The target here is a ChrR-like cupin domain-containing protein from Candidatus Rokubacteria bacterium, and the binder is an 85-residue miniprotein of helices and strands. The structures are computed models, and every effect on binding described below comes from a computed interface score, not from a measurement.

Target: MRLRGRTPAIAALLTIFLTARPVAHAQDEPPMIHMTPDEVRWADSAEVPGLRIAVLAGDPRKAGPYTIRVKFPPGTMTRPHYHPELRTVTVISGTWWAGAGETFDPDATTPLAAGSFAIHFPKRTHFDGAKDDGAVVQINGIGPSATIWVHPEEGHVWVGPTPGRTTK

Starting design: MEKQITIELATDELLEEKKEELVEFFKEVFSNIDDKDAKRLYENLKHADPKIEILLVYEDGEIVEVILLVKDGDNYRVYQIYEKQ

In silico complex, binder last:
């Protein structure tokens, strides 16, 4: 079995790691930050293929409050997982389908339209995502955060049927 | 006072060798997880997508940080850091 990663990348990664951690002082922060939808900076999720994530405030990897958005393509859901911290979820656009428990079932989900609000309590297992319409949600919590996958051997994402697409 | 910092790229063999230490490490990262949660976090490392590189950071021979990197073109991005409080 190959090494989990590639040995040649270590030197480059160490350089980036050592130089990329600026320390901000309180007096260096602006009085406010605002962001229009077009200014949101999306990045591909490494943890959940197909999802895109934007960090609007804070850093979920560190102690302290954070705000992120998650964009679900149509027919894309997370598999069963939970987090150490309480999260509040606001549906920004589309329809977000929320399920609970350790058994993934995309049909055992509740549709939540834009404007809906949800709480993911600490360590309670859930799965969620989008069907035909896609979805964008905003999540607030207090870090450090993690995603704890209940069935990691099955992968982190499920991709299902979308309108006009044949499923396998 | 001088601390010795070392970094290792995790292989499947190294993750298996360090299993018990990583389980205890996760309980030191998160204040509200128990042994079961920490074992799941360990299993999540073991089953990570092959594109994820895992670094174990040691201070005086003890794991103090775990860094998950993802390849993005010709570079790597830090996508997760676990560090002791």
């Amino acid at each position: 079995m190959r090494l989990r990663g590639r040995t040649p990348a270590i030197a480059a990664l160490l350089t980036i790691f050592l130089t990329a951690r600026p320390v901000a002082h309180a007096q260096d922060e602006p009085p406010m930050i605002h962001m229009t939808p077009d200014e949101v900076r999306w990045a591909d999720s490494a943890e959940v293929p197909g999802l895109r994530i934007a960090v609007l405030a804070g850093d979920p990897r560190k102690a302290g409050p954070y705000t992120i958005r998650v964009k679900f393509p149509p027919g894309t859901m997370t598999r069963p997982h939970y987090h150490p911290e309480l999260r509040t979820v606001t549906v920004i656009s589309g329809t977000w389908w929320a399920g609970a428990g350790e058994t993934f079932d995309p049909d055992a989900t509740t549709p939540l339209a834009a404007g809906s609000f949800a709480i993911h309590f600490p360590k309670r297992t859930h799965f969620d995502g989008a069907k035909d319409d896609g979805a964008v949600v905003q999540i607030n919590g207090i870090g450090p955060s993690a995603t704890i996958w209940v069935h990691p051997e099955e992968g982190h994402v499920w991709v299902g049927p979308t309108p006009g697409r044949t499923t396998k | 006072m001088e601390k010795q910092i070392t970094i290792e790229l995790a292989t499947d063999e190294l993750l298996e060798e360090k299993k018990e230490e990583l389980v205890e490490f996760f309980k030191e990262v998160f204040s509200n997880i128990d042994d079961k949660d920490a074992k799941r976090l360990y299993e999540n490392l073991k089953h990570a997508d092959p594109k994820i590189e895992i670094l174990l950071v040691y201070e005086d021979g003890e794991i103090v940080e775990v860094i998950l990197l993802v390849k993005d073109g010709d570079n790597y991005r830090v996508y997760q850091i676990y560090e002791k409080q």

In the starting model, the binder's second helix and the loop before it cover one region of the target. In that loop, Phe30 packs against the target's Pro84, Pro144, Ser145 and Ala146, while Asn32 and Ile33 also sit on Pro84. Along the helix, Asp37 and Arg40 both hydrogen-bond to the target's Tyr82 and form salt bridges, with Lys123 and Glu102 respectively. Leu41 meets Ile148, Asn44 bonds to the backbone of Trp149, and His47 rests on Pro152 and Glu153. The binder's strands reach a second region: Val70 and Tyr79 lie against Ala46, Tyr79 also touches Glu47, Leu9 packs on Ile10, and Glu65 pairs with Arg21.

Each round below is compared with the reference, meaning the best design up to that point.

### Round 1: Arg40Glu

This single substitution in helix 2 is predicted to bind far more weakly, so the starting design stays the reference. Arg40 hydrogen-bonds to the target's Tyr82, packs on Tyr82, Ile148 and Val150, and pairs with Glu102. The model of the variant is too uncertain to read new contacts from. A likely reason is charge: glutamate would put a negative group where arginine had been answering the target's own negative Glu102.

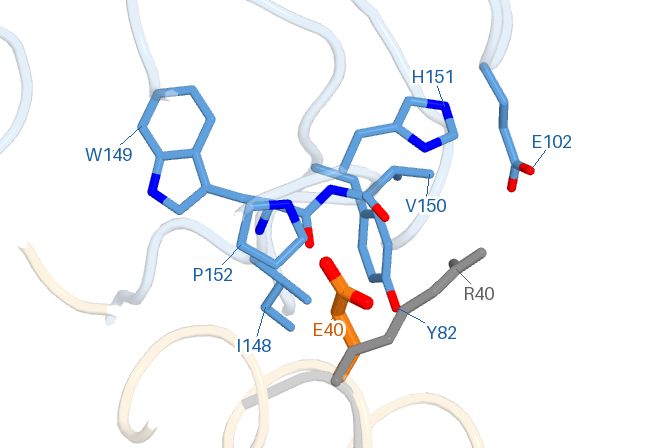
Arg40Glu in close-up, with the old side chain gray, the new one orange and the target's Tyr82, Glu102, Ile148, Trp149, Val150, His151 and Pro152 blue; the variant is laid onto the earlier design's pose. Dashes in these pictures mark polar contacts in a single prediction; the text counts only contacts that most of the models share.

### Round 2: Phe30Ile, Ile33Tyr and Leu45Asp

Together these rank far worse, and the reference is unchanged. Phe30 and Ile33 are loop residues that pack on the target's Pro84, with Phe30 also covering Pro144, Ser145 and Ala146. Leu45, in helix 2, has no steady contact with the target. The variant's pose can't be trusted, so its contacts are unknown. Losing the broad aromatic face of Phe30 may contribute, but three changes arrive at once and none can be singled out.

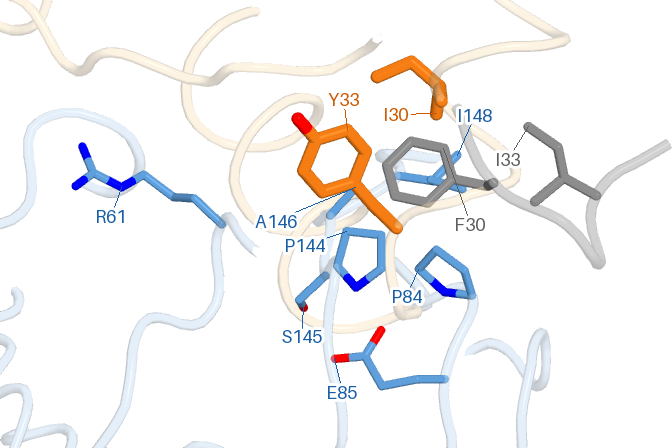
Phe30Ile and Ile33Tyr in close-up, laid onto the earlier design's pose, with the target's Arg61, Pro84, Glu85, Pro144, Ser145, Ala146 and Ile148.

### Round 3: Ile33Val

The result is about level with the reference, which is kept. Ile33 sits in the loop and packs on the target's Pro84; the shorter valine only grazes that proline. Since the predicted binding hardly moves, this contact probably contributes little by itself. Both side chains are greasy and similar in shape, so the change is a mild one.

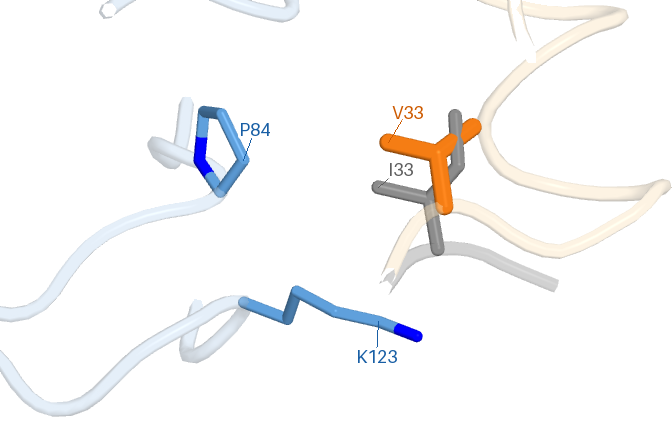
Ile33Val in close-up, with the target's Pro84 and Lys123.

### Round 4: Asn32Phe, Leu45Phe and Leu69Val

Predicted binding comes out roughly even, and the reference stays in place. In the loop, Asn32 uses its side chain to hydrogen-bond to the backbone of the target's Pro84, and its own backbone bonds to Lys123. Phe32 keeps only the backbone bond, as expected for a side chain that cannot hydrogen-bond. Leu45 (helix 2) and Leu69 (strand 3) make no steady contact before or after.

The binder also shifts. Arg40 loses its hydrogen bond to Tyr82 and Leu41 its packing on Ile148, while Glu83 gains a salt bridge with Lys62. These losses and gains may roughly offset each other.

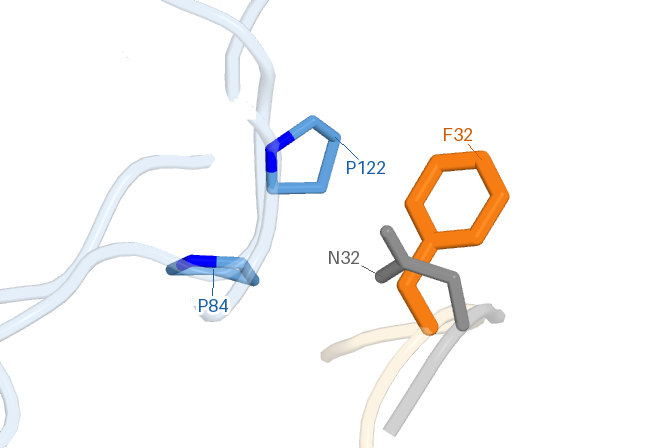
Asn32Phe in close-up, with the target's Pro84 and Pro122.

### Round 5: Asn44Lys, Leu45Phe and Tyr79Phe

This set ranks far worse and is not carried forward. Asn44, in helix 2, packs on the target's Trp149 and bonds to its backbone through the side chain. Tyr79, in strand 4, packs on Ala46 and Glu47, and Leu45 touches nothing steadily. No reliable pose emerges for the variant. Replacing a compact amide with a long, charged lysine beside a tryptophan is a plausible source of trouble, though this round alone cannot separate it from the other two changes.

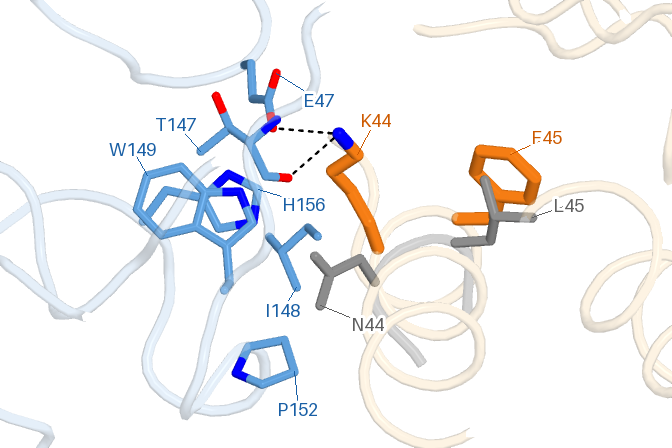
Asn44Lys and Leu45Phe in close-up, with the target's Glu47, Thr147, Ile148, Trp149, Pro152 and His156.

### Round 6: Arg40Thr

The modelled interaction gets much weaker, and the reference holds. Here the helix 2 arginine is again changed alone, this time to a small, uncharged residue. Threonine cannot form the salt bridge with the target's Glu102 and is too short to cover Tyr82, Ile148 and Val150 as arginine does. The new pose is unreliable, so this reading rests on what Arg40 was doing before. It suggests that removing the positive charge and the length is costly even when no negative charge is added.

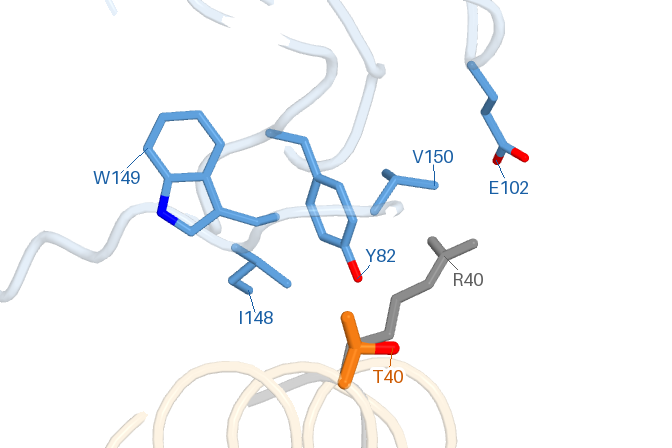
Arg40Thr in close-up, with the target's Tyr82, Glu102, Ile148, Trp149 and Val150.

### Round 7: Leu9Glu

This substitution is predicted to bind more tightly and becomes the new reference. Leu9, in strand 1, packs on the target's Ile10; Glu9 makes only glancing contact with Thr7 and Ile10. The improvement therefore doesn't come from a stronger direct contact at this position.

The pose moves, and other residues pick up contacts: Ile67 packs on the target's Leu14, Tyr76 on Ile10, and Glu83 pairs with Lys62. A negative charge may also suit this stretch of the target, which carries Arg4 and Arg6, although no salt bridge to either appears.

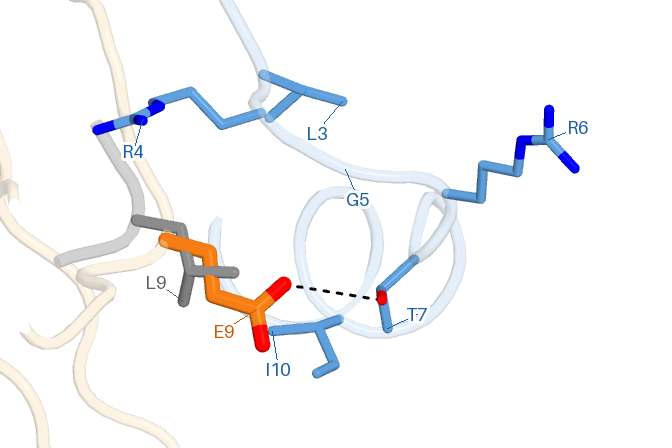
Leu9Glu in close-up, with the target's Leu3, Arg4, Gly5, Arg6, Thr7 and Ile10.

### Round 8: Asp37Glu, His47Lys and Gln80Lys

The trio ranks far worse, leaving the Leu9Glu design as the reference. In helix 2, Asp37 hydrogen-bonds to the target's Tyr82 and pairs with Lys123, while His47 packs on Pro152 and Glu153. Gln80, in strand 4, lightly touches Arg61 and Ser145. The variant has no dependable pose. Lysine at position 80 would bring a positive charge towards the positive Arg61, which may hurt, but the blame cannot be assigned among the three.

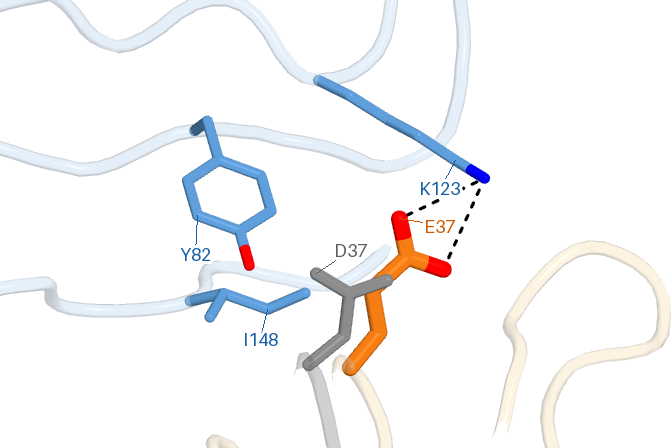
Asp37Glu in close-up, with the target's Tyr82, Lys123 and Ile148.

### Round 9: Asp34Thr, Leu55Val and Glu83Ser

Predicted binding is far weaker, and nothing is carried forward. Asp34, in the loop, pairs with the target's Lys123. Glu83, in strand 4, pairs with Arg21 and Lys62. Leu55, in strand 2, packs on Ile10 and Leu14. The new contacts can't be read with confidence, but two acidic residues facing basic ones have become neutral, so lost charge pairing is the likeliest reason. How much each change matters remains open.

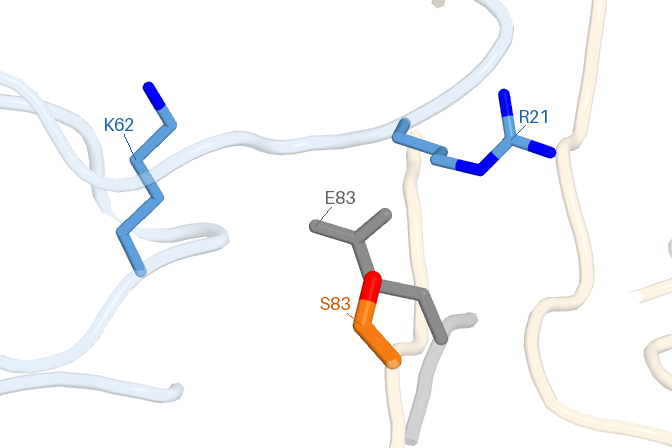
Glu83Ser in close-up, with the target's Arg21 and Lys62.

### Round 10: Leu14Trp, Phe30Tyr and Leu41Val

This combination ranks far worse, and the reference stands. Tyr30 keeps its packing on the target's Pro144, Ser145 and Ala146 and gains a side-chain hydrogen bond to the backbone of Ser145, but it loses Pro84. In helix 2, Val41 still packs on Ile148, as Leu41 did. Trp14, in helix 1, touches the target no more than Leu14 did. Most contacts survive, so they do not account for so large a drop.

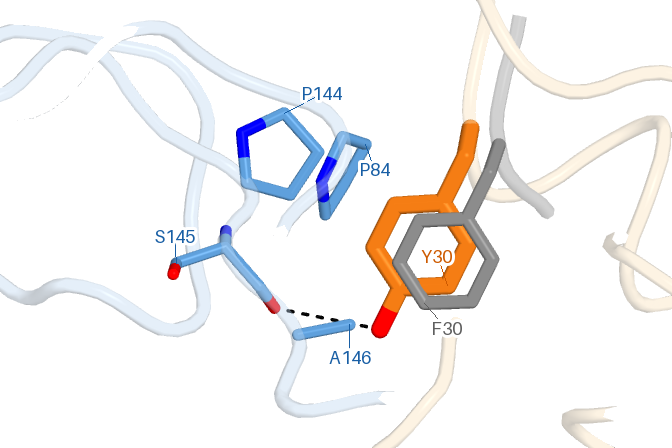
Phe30Tyr in close-up, with the target's Pro84, Pro144, Ser145 and Ala146.

### Round 11: Arg40Val, Tyr76Leu and Ile81Glu

The modelled interaction becomes far weaker, and the set is dropped. Arg40 is holding Tyr82, Ile148, Val150 and Glu102 of the target, as before. In strand 4, Tyr76 packs on Ile10, and Ile81 on Phe17 and Arg61. The variant's pose is not reliable. Valine could offer some greasy contact at position 40 but no charge for Glu102, which fits the earlier losses there, although the two strand changes may also contribute.

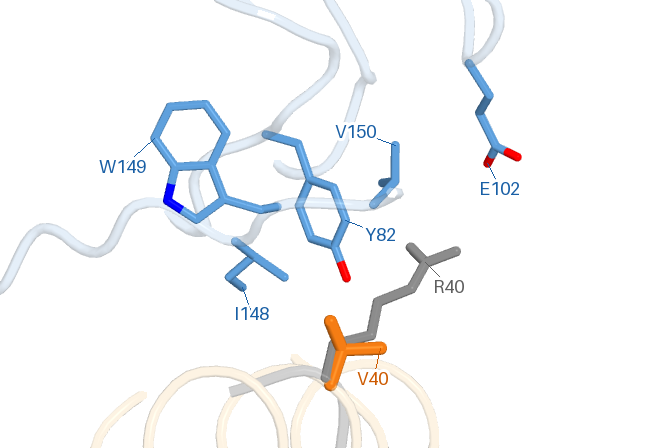
Arg40Val in close-up, with the target's Tyr82, Glu102, Ile148, Trp149 and Val150.

### Round 12: Lys27Leu, Asp72Glu and Tyr79Phe

The triple change ranks better and becomes the reference. Only position 79, in strand 4, meets the target, and Phe79 packs on Ala46 and Glu47 just as Tyr79 did. The tyrosine's hydroxyl had no recorded hydrogen bond to the target, so losing it may cost little. Leu27 (helix 1) and Glu72 (strand 3) make no steady contact, and Gln85 loses its packing on Pro144. The contacts don't reveal where the gain comes from, and the three changes share the credit.

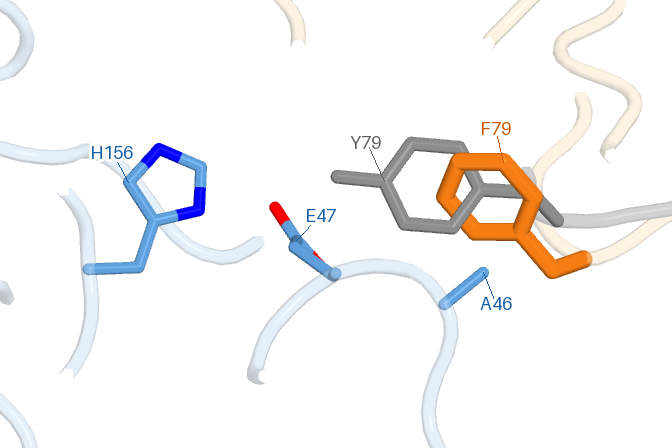
Tyr79Phe in close-up, with the target's Ala46, Glu47 and His156.

### Round 13: Phe30Ser, Arg40Glu and Arg77Asn

These changes rank far worse, so the reference remains. This time the contacts are readable. Ser30 only skims the target's Pro84 and Pro144. Glu40 keeps Ile148 but loses Tyr82, Val150 and the salt bridge with Glu102. Arg77, in strand 4, had a side-chain hydrogen bond to the backbone of Asp44, and Asn77 has no steady contact.

New contacts from Asn32's backbone to Lys123 and from Gln85 to Pro144 do not make up for this. The likely common thread is that all three new side chains are smaller and reach less of the target.

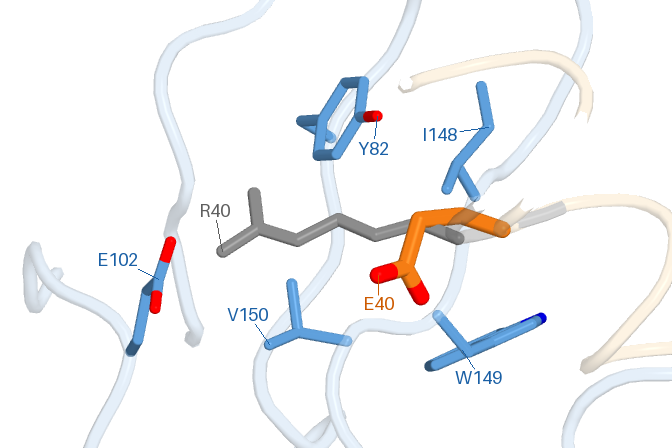
Arg40Glu in close-up, with the target's Tyr82, Glu102, Ile148, Trp149 and Val150.

### Round 14: Glu8Arg, Glu9Ile and Leu55Phe

Predicted binding is weaker, though not drastically, and the reference is retained. Positions 8 and 9, in strand 1, have no steady contact before or after. Phe55, in strand 2, newly packs on the target's Ile10 and Leu14. Arg77 also gains Ala46, and Gln85 gains Pro144 and a side-chain bond to the backbone of Ala63.

More contacts, then, do not bring a better prediction. One possible reason is the loss of two negative charges near the target's arginine-bearing start, which would agree with the gain from Leu9Glu.

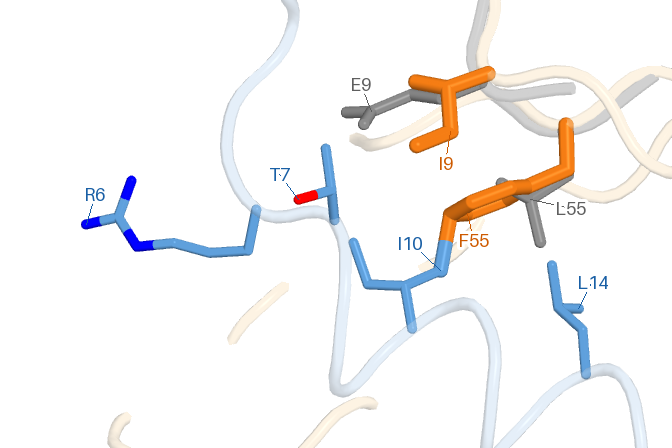
Glu9Ile and Leu55Phe in close-up, the old binder laid onto the new pose, with the target's Arg6, Thr7, Ile10 and Leu14.

### Round 15: Asn44Ala, Val70Leu and Phe79Met

This set is predicted to bind far more weakly and goes no further. Asn44 packs on the target's Trp149 and bonds to its backbone; alanine has no side-chain group to make that bond. Val70 (strand 3) and Phe79 (strand 4) both pack on Ala46, with Phe79 also on Glu47. No trustworthy pose is available for the variant. The lost hydrogen bond is a reasonable suspect, but the strand changes could matter too.

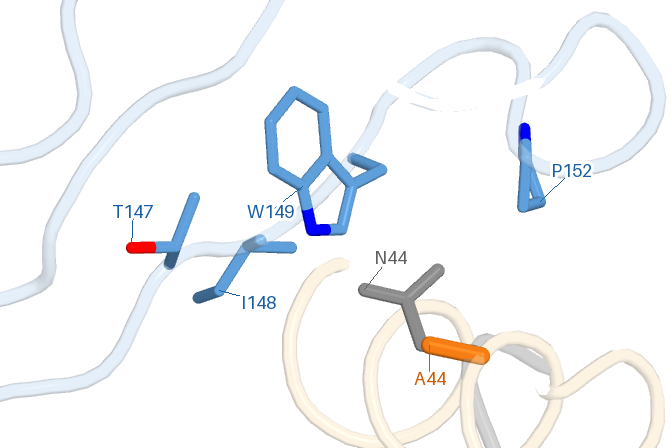
Asn44Ala in close-up, laid onto the earlier design's pose, with the target's Thr147, Ile148, Trp149 and Pro152.

### Round 16: Phe30Leu, Leu41Thr and Arg77Asn

Again the result ranks far worse, and the reference does not change. The pose shifts, and Leu30 merely brushes the target's Ala146, where Phe30 had covered four residues. Thr41, smaller and more polar than leucine, only just meets Ile148. Asn77 loses the hydrogen bond to the backbone of Asp44. Reduced greasy surface at positions 30 and 41 probably contributes, but the round cannot weigh it against the change at 77.

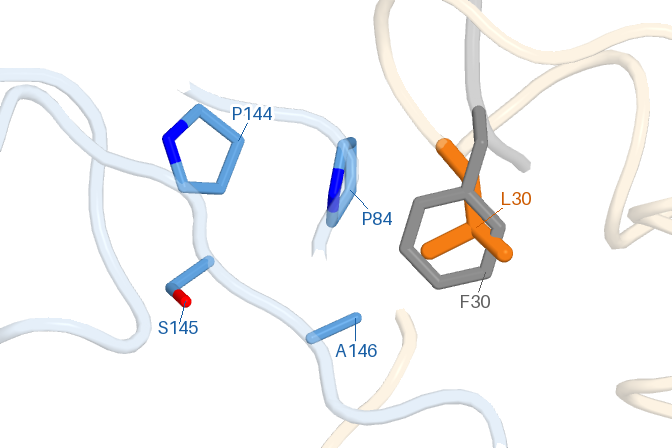
Phe30Leu in close-up, with the target's Pro84, Pro144, Ser145 and Ala146.

### Round 17: Asp12Pro, Tyr42Trp and Ile81Gln

The trio ranks better than the reference and replaces it. Pro12 (helix 1) and Trp42 (helix 2) have no steady contact with the target, as was true of the residues they replace. In strand 4, Ile81 touched Arg61 lightly; Gln81 lightly touches both Arg61 and Lys62. Nearby, the backbone of Val78 gains a hydrogen bond to Arg61. A polar side chain may suit this basic patch better than isoleucine, but the other two changes could share in the gain.

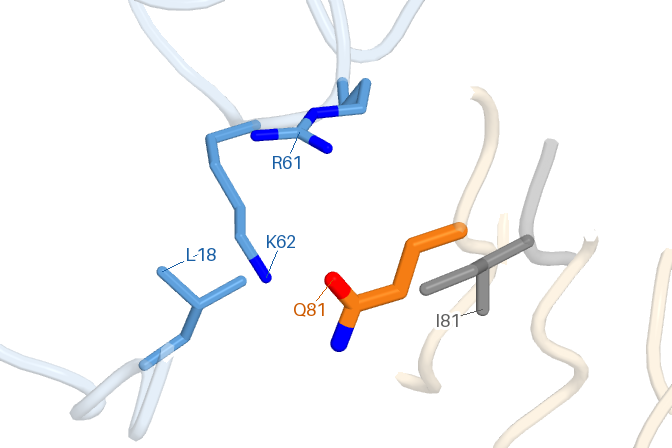
Ile81Gln in close-up, with the target's Leu18, Arg61 and Lys62.

### The final design

The design from that last round is the overall best, and it is predicted to bind far more tightly than the starting one. It combines Leu9Glu, Lys27Leu, Asp72Glu, Tyr79Phe, Asp12Pro, Tyr42Trp and Ile81Gln.

Final design: MEKQITIEEATPELLEEKKEELVEFFLEVFSNIDDKDAKRLWENLKHADPKIEILLVYEDGEIVEVILLVKEGDNYRVFQQYEKQ

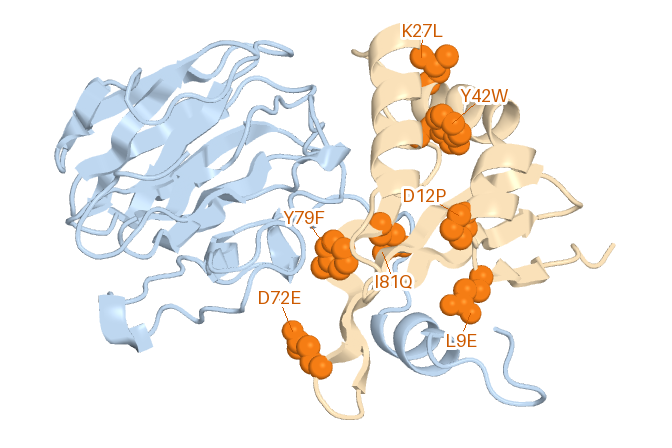
The whole final complex, with the target pale blue, the binder pale orange and the side chains that differ from the start shown as orange spheres.

### What this target wants from a binder

The predictions most clearly favor arginine at position 40, long and positive, set among the target's Tyr82, Glu102, Ile148 and Val150. Glutamate and threonine each fail there alone, and valine fails in company. Position 30 appears to want phenylalanine against Pro84, Pro144, Ser145 and Ala146: isoleucine, tyrosine, serine and leucine all sit in much weaker sets, though none was tried alone.

Asparagine looks best at 44, beside Trp149. Lysine and alanine both appear in failing sets, and the lysine set's other two changes also occur in sets that do no harm. Leucine at 41 suits Ile148, but its replacements were never isolated. Position 33 tolerates valine, and 32 seems tolerant too.

Acidic residues at 34, 37 and 83 match the target's Lys123 and Lys62, so keeping them is the safer choice, with the caveat that each was changed only alongside others. The same caution applies to Arg77 and its bond to Asp44. Glutamate is favored over leucine at 9, while a flat aromatic at 79 and a polar, uncharged residue at 81 fit the better-ranked sets.

What to avoid, on these predictions, is negative charge near Glu102, shrinking the side chains at 30 and 40, and judging a design by its number of contacts alone.